Biochemist: How does a binder grip a surface where acidic and basic side chains crowd around an exposed phenylalanine? That is the problem this DUF4332 domain-containing protein poses for our 80-residue minibinder.

The target: MNIKSIEGIGDVYAERLRDAGVRTTDDLLKKGGTAKGRAELVATTGLTENQILEWTNRADLHRIRGIGSEYADLLEFAGVDTVAELARRDAVNLYEKLKVVNEEKKKVRRQPSLEQVGKWIEQAMSLPRAVEY

The starting binder: MSEEELRRRAQEVIDAAYALLRNEAPPPETAERVLRALMDMARRYPPLARELRYLADRVYYKYDALFSPRVIAEYRRFDQ

Structure prediction before any mutation:
């Protein structure tokens, strides 16, 4: 998935990331998944540790089957910023929060179903950790 | 205040917002101060308003149980 699919990454930031070898969300997860890798990205791109870590966590969410850009945006607005946090959420409570957020901010065209949310949580619980802190 | 000073303050608020968003149980006062700062800087520094508004929305919805009715009303006016 193109790195510009992440909200907050515009043309200037995307160019800096590309020059550092990051063109896709997969590239960002690989290079940004360790503290050392993030420090190297900070040094080469001039972006902040907080920005790099935030966007690396977004790239990590995309490992979950069925989570594209729109659903990742919605999850972040509902307060789910990491795979680890998703794994800890209650399916019914998260489903209701996503519904309220989307009714107000209209992030996705189709509300995720309770069944979809449950499947996302199950995947998040079983995925090996890709981002170190 | 100079444009350079406003830009620096807007960047500081952006960084504070990202740091806050990693905290699952922040002090309510901290979440309220960051939300207010995001809204204030979005108004005062248009070149970063898109990112500042984006982060204000994320902070508001993530920590909605922490906000006083006064801050909720401030956000709703800002979001209009």
């Amino acid at each position: 998935m193109n790195i510009k699919s992440i909200e907050g990454i515009g043309d200037v930031y995307a160019e800096r990331l590309r020059d550092a070898g990051v063109r896709t969300t997969d590239d960002l997860l690989k290079k940004g998944g360790t503290a050392k890798g993030r420090a190297e990205l900070v040094a080469t791109t001039g972006l902040t540790e907080n920005q790099i870590l935030e966007w690396t966590n977004r790239a990590d969410l995309h490992r979950i089957r069925g989570i594209g850009s729109e659903y990742a945006d919605l999850l972040e607005f509902a307060g789910v910023d990491t795979v680890a946090e998703l794994a800890r959420r209650d399916a019914v409570n998260l489903y209701e929060k996503l519904k309220v957020v989307n009714e107000e901010k209209k992030k996705v065209r189709r509300q995720p179903s309770l069944e979809q949310v449950g499947k996302w949580i199950e995947q998040a619980m079983s995925l090996p950790r890709a981002v170190e802190y | 205040m100079s444009e350079e000073e406003l830009r620096r303050r807007a960047q500081e608020v952006i960084d504070a917002a990202y740091a806050l968003l990693r905290n699952e149980a922040p002090p309510p006062e901290t979440a309220e101060r960051v939300l207010r700062a995001l809204m204030d800087m979005a108004r005062r520094y248009p070149p970063l308003a898109r990112e500042l508004r984006y982060l204000a929305d994320r902070v508001y919805y993530k920590y909605d149980a922490l906000f006083s009715p006064r801050v909720i009303a401030e956000y709703r006016r800002f979001d209009q």

Structural biologist: The structures are modelled and the binding effects predicted from them, so neither is measured. The binder's third helix lies across target Phe77, between an acidic patch and several lysines, while its first helix meets target Asn50. Each trial makes swaps in the reference, the best binder so far, and is compared with it.

Biochemist: What happens with glutamate 24 to arginine, arginine 58 to valine and aspartate 79 to glutamate?

Structural biologist: That variant is predicted to bind worse. Val58 still touches target Glu76 and Phe77, but loses arginine's salt bridges to Glu54, Glu76 and Asp81. Loop position 24 lets go of target Arg88, while Glu79 keeps the bridge to target Lys105. Lost charge pairing may explain it, though no swap is isolated.

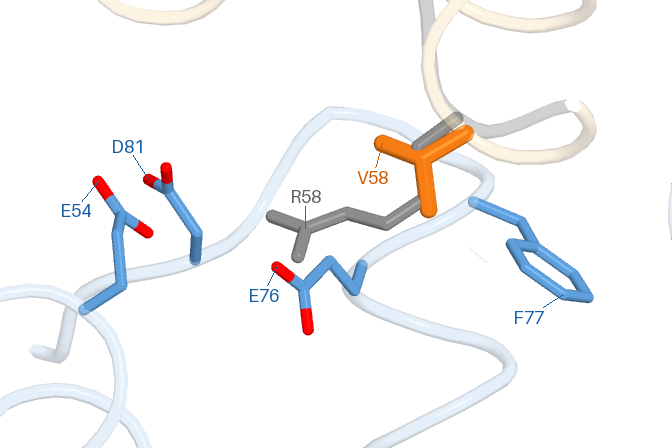
Arginine 58 to valine near target Glu54, Glu76, Phe77 and Asp81, with the old side chain gray, the new orange and target residues blue. In every panel, a dashed line is a polar contact in that particular model; the text goes by what most predictions agree on, which may be fewer bonds.

Biochemist: And aspartate 79 to serine?

Structural biologist: Predicted binding hardly changes, so the reference stays. The fourth helix loses its salt bridge to target Lys105, which seems dispensable.

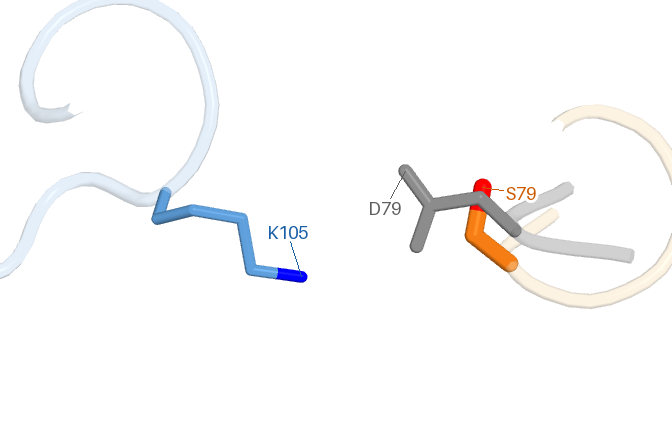
Aspartate 79 to serine beside target Lys105.

Biochemist: What about arginine 22 to alanine?

Structural biologist: It is predicted to bind about as well, and isn't kept. The first helix gives up a hydrogen bond to target Asn50 and packing against Leu53, apparently at little cost here.

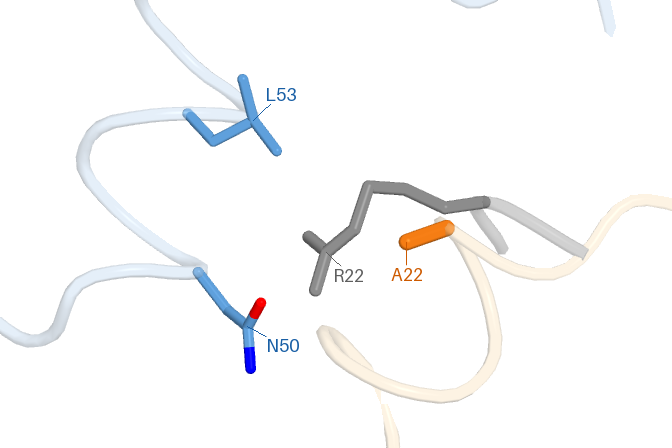
Arginine 22 to alanine near target Asn50 and Leu53.

Biochemist: Arginine 50 to asparagine, aspartate 57 to tyrosine and arginine 58 to tyrosine?

Structural biologist: Predicted binding is far worse, with no reliable placement of the binder. These third-helix residues normally form salt bridges with target Glu7, Lys105 and the acidic patch, respectively, which neutral replacements cannot do.

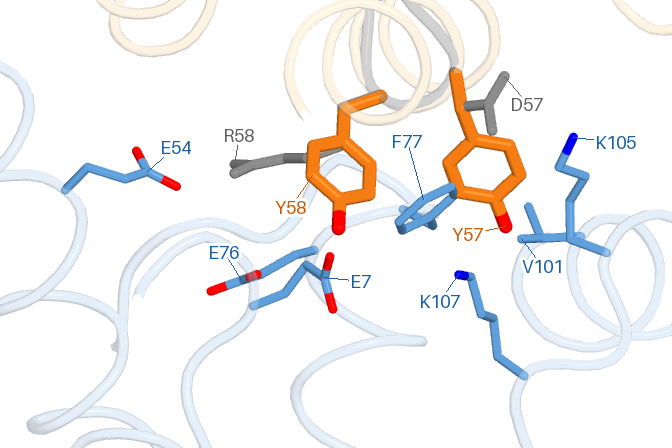
Arginine 58 and aspartate 57, each to tyrosine, overlaid on the reference pose near target Glu76, Phe77 and Lys105.

Biochemist: How about tyrosine 54 to histidine, arginine 58 to asparagine and aspartate 64 to glutamate?

Structural biologist: This is also predicted to bind far worse, and its pose is uncertain. In the reference, binder Tyr54 and Arg58 both touch target Glu76 and Phe77, and Asp64 pairs with target Lys97. Disturbing them together may unseat the helix.

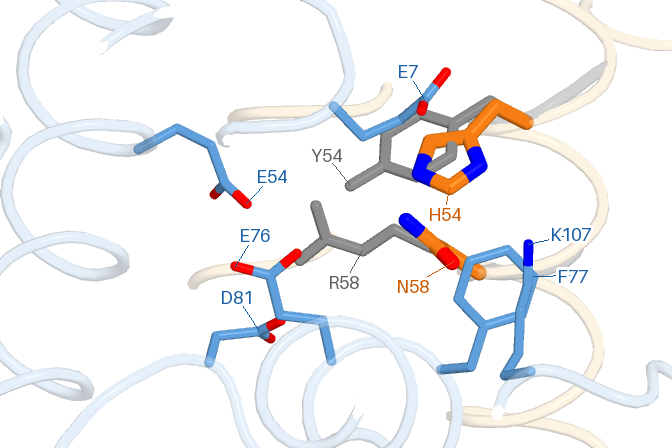
Tyrosine 54 to histidine and arginine 58 to asparagine, overlaid on the reference pose near target Glu76 and Phe77.

Biochemist: Alanine 19 to threonine, tyrosine 61 to aspartate and aspartate 79 to glutamine?

Structural biologist: The prediction is far worse binding, without a dependable pose. Binder Tyr61 normally rests against target Phe77, Val101, Glu104 and Lys105. Trading that ring for a small acid is the likeliest culprit, since Ala19 only grazes the target and position 79 tolerates serine.

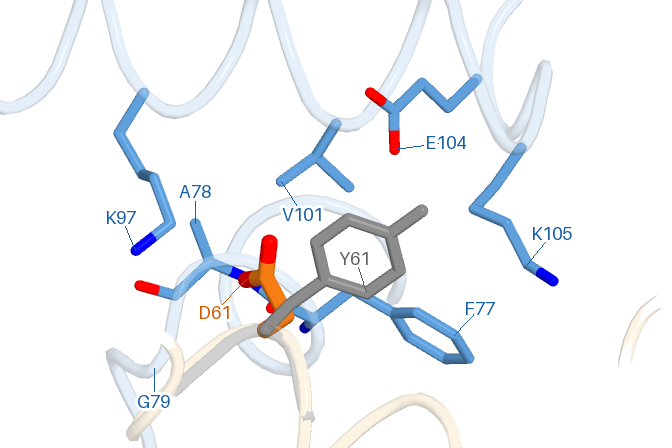
Tyrosine 61 to aspartate, overlaid on the reference pose near target Phe77, Val101, Glu104 and Lys105.

Biochemist: What does aspartate 57 to glutamine do?

Structural biologist: It is predicted to bind worse. Glutamine still lies against target Phe77 and Lys105 but loses the salt bridge, suggesting that the charge matters. Binder Tyr61 also loses contact with target Val101.

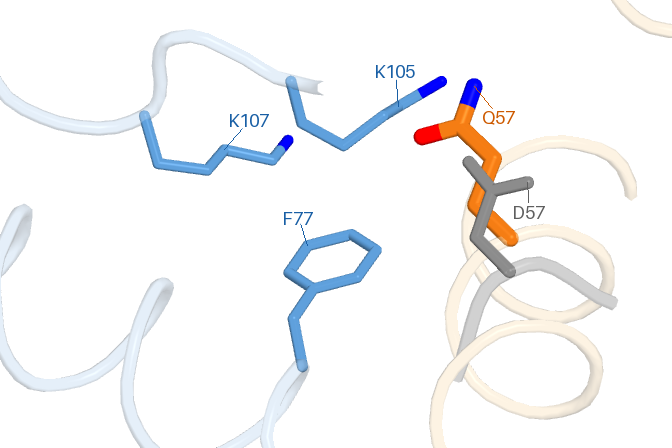
Aspartate 57 to glutamine near target Phe77 and Lys105.

Biochemist: And tyrosine 61 to arginine?

Structural biologist: That swap alone makes predicted binding far worse and leaves no trustworthy pose. Arginine could in principle pair with target Glu104, but probably cannot replace the ring's packing, and it brings positive charge near target lysines.

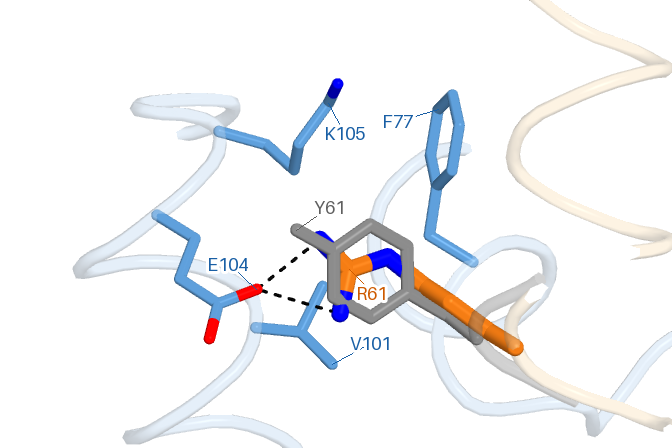
Tyrosine 61 to arginine near target Phe77, Val101, Glu104 and Lys105.

Biochemist: Glutamine 11 to tryptophan, arginine 50 to histidine and arginine 58 to tyrosine?

Structural biologist: Binding is predicted to be far worse, with the pose again unresolved. Binder Gln11 only brushes target Tyr13, whereas both arginines pair with target acids. Losing those pairs is a plausible cause, though tryptophan's bulk could contribute.

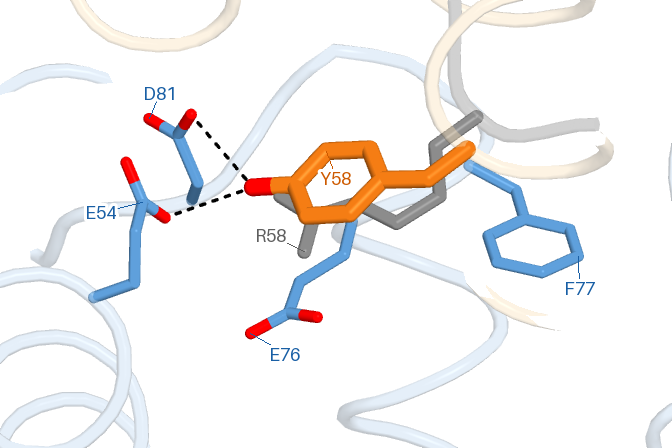
Arginine 58 to tyrosine near target Glu54, Glu76, Phe77 and Asp81.

Biochemist: What about aspartate 15 to serine?

Structural biologist: It is predicted to bind better and becomes the reference. Position 15 loses its hydrogen bonds to target Thr48 and Asn50. Binder Arg50 and Tyr54 leave target Glu7, while Arg22 gains packing against target Tyr133. The binder may settle differently, but the contacts don't clearly explain the gain.

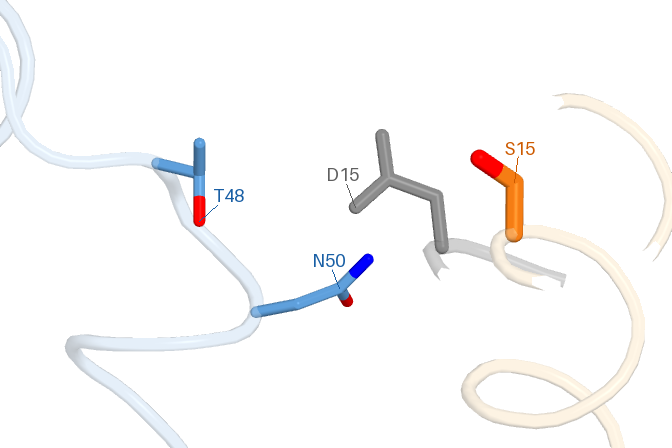
Aspartate 15 to serine near target Thr48 and Asn50.

Biochemist: Then arginine 22 to serine?

Structural biologist: Predicted binding is far worse. Serine scarcely reaches target Asn50 and loses Leu53 and Tyr133. Since alanine is tolerated in the starting design, Arg22 may matter more once it reaches Tyr133, although the replacements also differ.

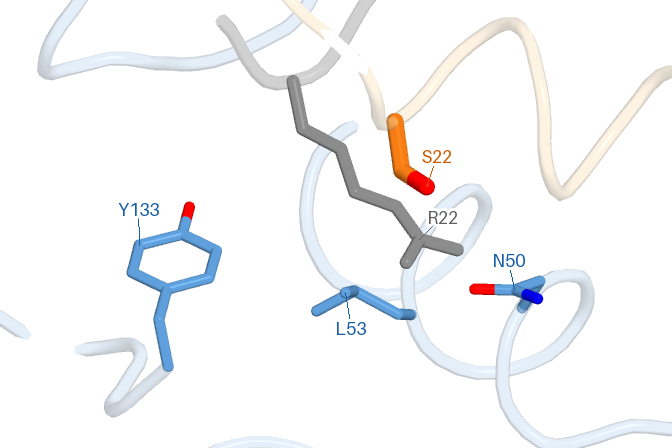
Arginine 22 to serine near target Asn50, Leu53 and Tyr133.

Biochemist: Proline 46 to alanine?

Structural biologist: Predicted binding is essentially unchanged, and proline stays. Neither residue makes lasting contact with the target from this loop.

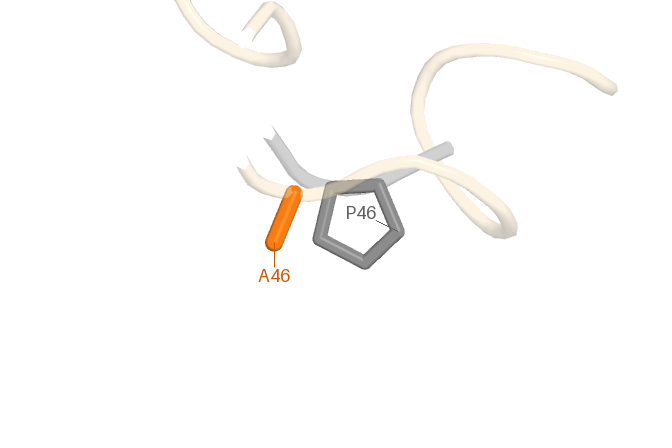
Proline 46 to alanine, with no target residue close enough to draw.

Biochemist: How about aspartate 57 to tyrosine, arginine 58 to lysine and aspartate 64 to tyrosine?

Structural biologist: The variant is predicted to bind far worse and cannot be placed reliably. Lysine preserves the charge at 58, but the acids that pair with target Lys105 and Lys97 are gone. Any of these swaps could contribute.

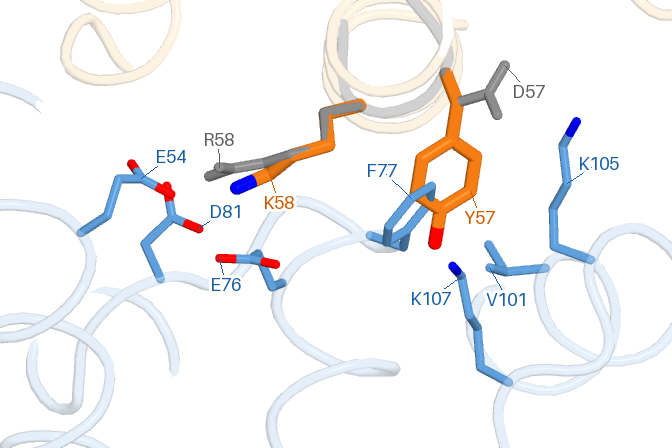
Arginine 58 to lysine and aspartate 57 to tyrosine, overlaid on the reference pose near target Glu76, Phe77 and Lys105.

Biochemist: And glutamate 24 to arginine by itself?

Structural biologist: This is predicted to bind better and is carried forward with Ser15. It removes an acid from beside target Glu85, perhaps easing repulsion. Yet the salt bridge to target Arg88 gives way to packing between like charges, so charge alone doesn't explain the result.

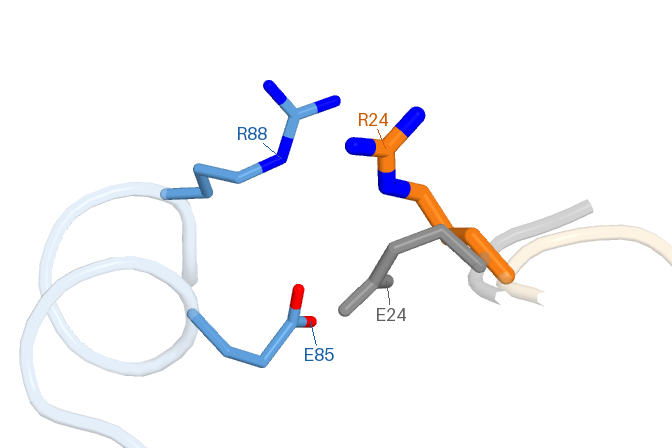
Glutamate 24 to arginine near target Glu85 and Arg88.

Biochemist: Serine 15 to asparagine, leucine 38 to threonine and tyrosine 54 to arginine?

Structural biologist: Predicted binding is better, and all three join the reference. Asn15 hydrogen-bonds to target Asn50, while Thr38, in the second helix, makes no stable contact. Arg54 stays against target Phe77 and trades a hydrogen bond with target Glu54 for salt bridges to Asp73 and Glu76, though it approaches the target's Arg58 and Lys107. This trial cannot apportion the credit.

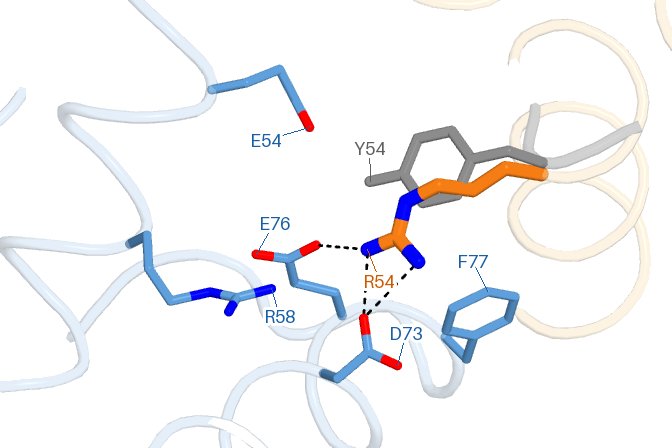
Tyrosine 54 to arginine near target Glu54, Arg58, Asp73, Glu76 and Phe77.

Biochemist: What does tyrosine 61 to histidine do?

Structural biologist: It is predicted to bind worse. Histidine keeps the backbone hydrogen bond with target Lys97 and contact with Val101, but loses Glu104 and Lys105. The smaller ring probably lacks the reach.

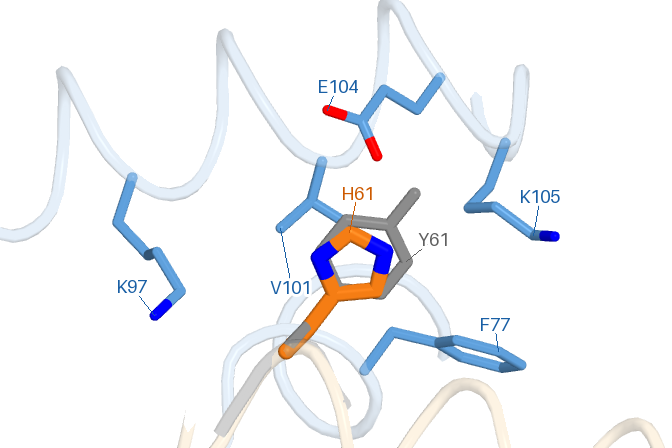
Tyrosine 61 to histidine near target Lys97, Val101, Glu104 and Lys105.

Biochemist: Tyrosine 18 to phenylalanine, lysine 62 to alanine and aspartate 64 to asparagine?

Structural biologist: Together they make predicted binding far worse. Phe18 preserves the packing against target Asn50 and Glu54, but Ala62 only skims target Gly79, and Asn64 loses the bridge to target Lys97. Binder Arg22 also leaves target Tyr133. These losses seem likelier causes than the missing hydroxyl.

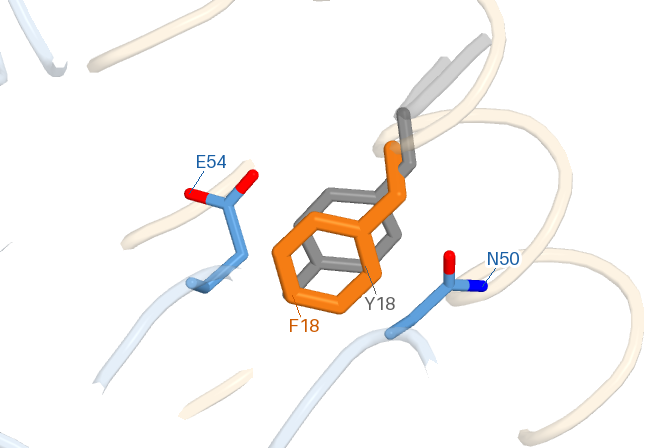
Tyrosine 18 to phenylalanine near target Asn50 and Glu54.

Biochemist: And arginine 54 back to tyrosine?

Structural biologist: Predicted binding is about level, so arginine stays. Tyrosine keeps contact with target Phe77 and replaces the salt bridges with a hydrogen bond to target Glu54. The earlier gain may therefore owe more to Asn15 or Thr38.

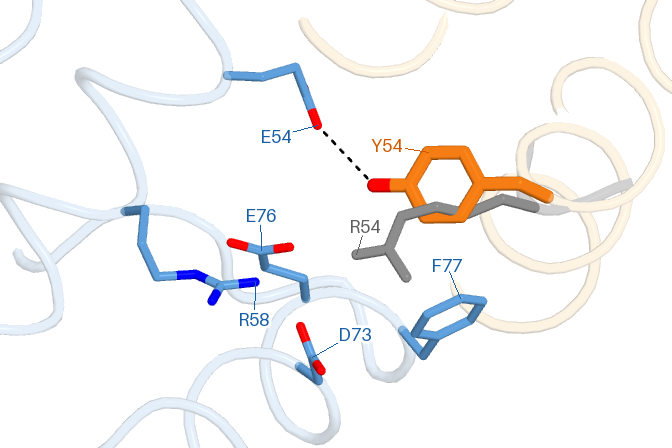
Arginine 54 to tyrosine near target Glu54, Asp73, Glu76 and Phe77.

Biochemist: Which design comes out best?

Structural biologist: The one carrying Asn15, Arg24, Thr38 and Arg54. It is predicted to bind far better than the start, with a confidently modelled interface.

Its sequence: MSEEELRRRAQEVINAAYALLRNRAPPPETAERVLRATMDMARRYPPLARELRRLADRVYYKYDALFSPRVIAEYRRFDQ

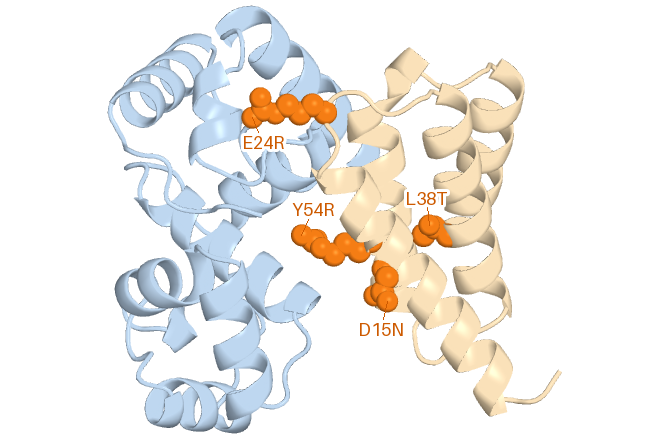
The final complex, with the target pale blue, the binder pale orange and side chains that differ from the start as orange spheres.

Biochemist: So what does this target want from a binder?

Structural biologist: The predictions favor a helix that covers target Phe77 and matches the charges around it. Single swaps support tyrosine at binder position 61, lying against target Val101, Glu104 and Lys105, and an acid at 57 for Lys105. Arginine at 58, facing the acidic patch, and aspartate at 64, facing target Lys97, also look worth keeping, although neither is ever changed alone.

Beyond that helix, they favor arginine at 24 and a neutral polar residue over aspartate at 15, with arginine retained at 22 to reach target Leu53 and Tyr133. Position 54 accepts arginine or tyrosine, and the salt bridge from 79 appears optional. They disfavor a smaller or charged residue at 61, neutralizing 57, and removing several of the third helix's salt bridges at once.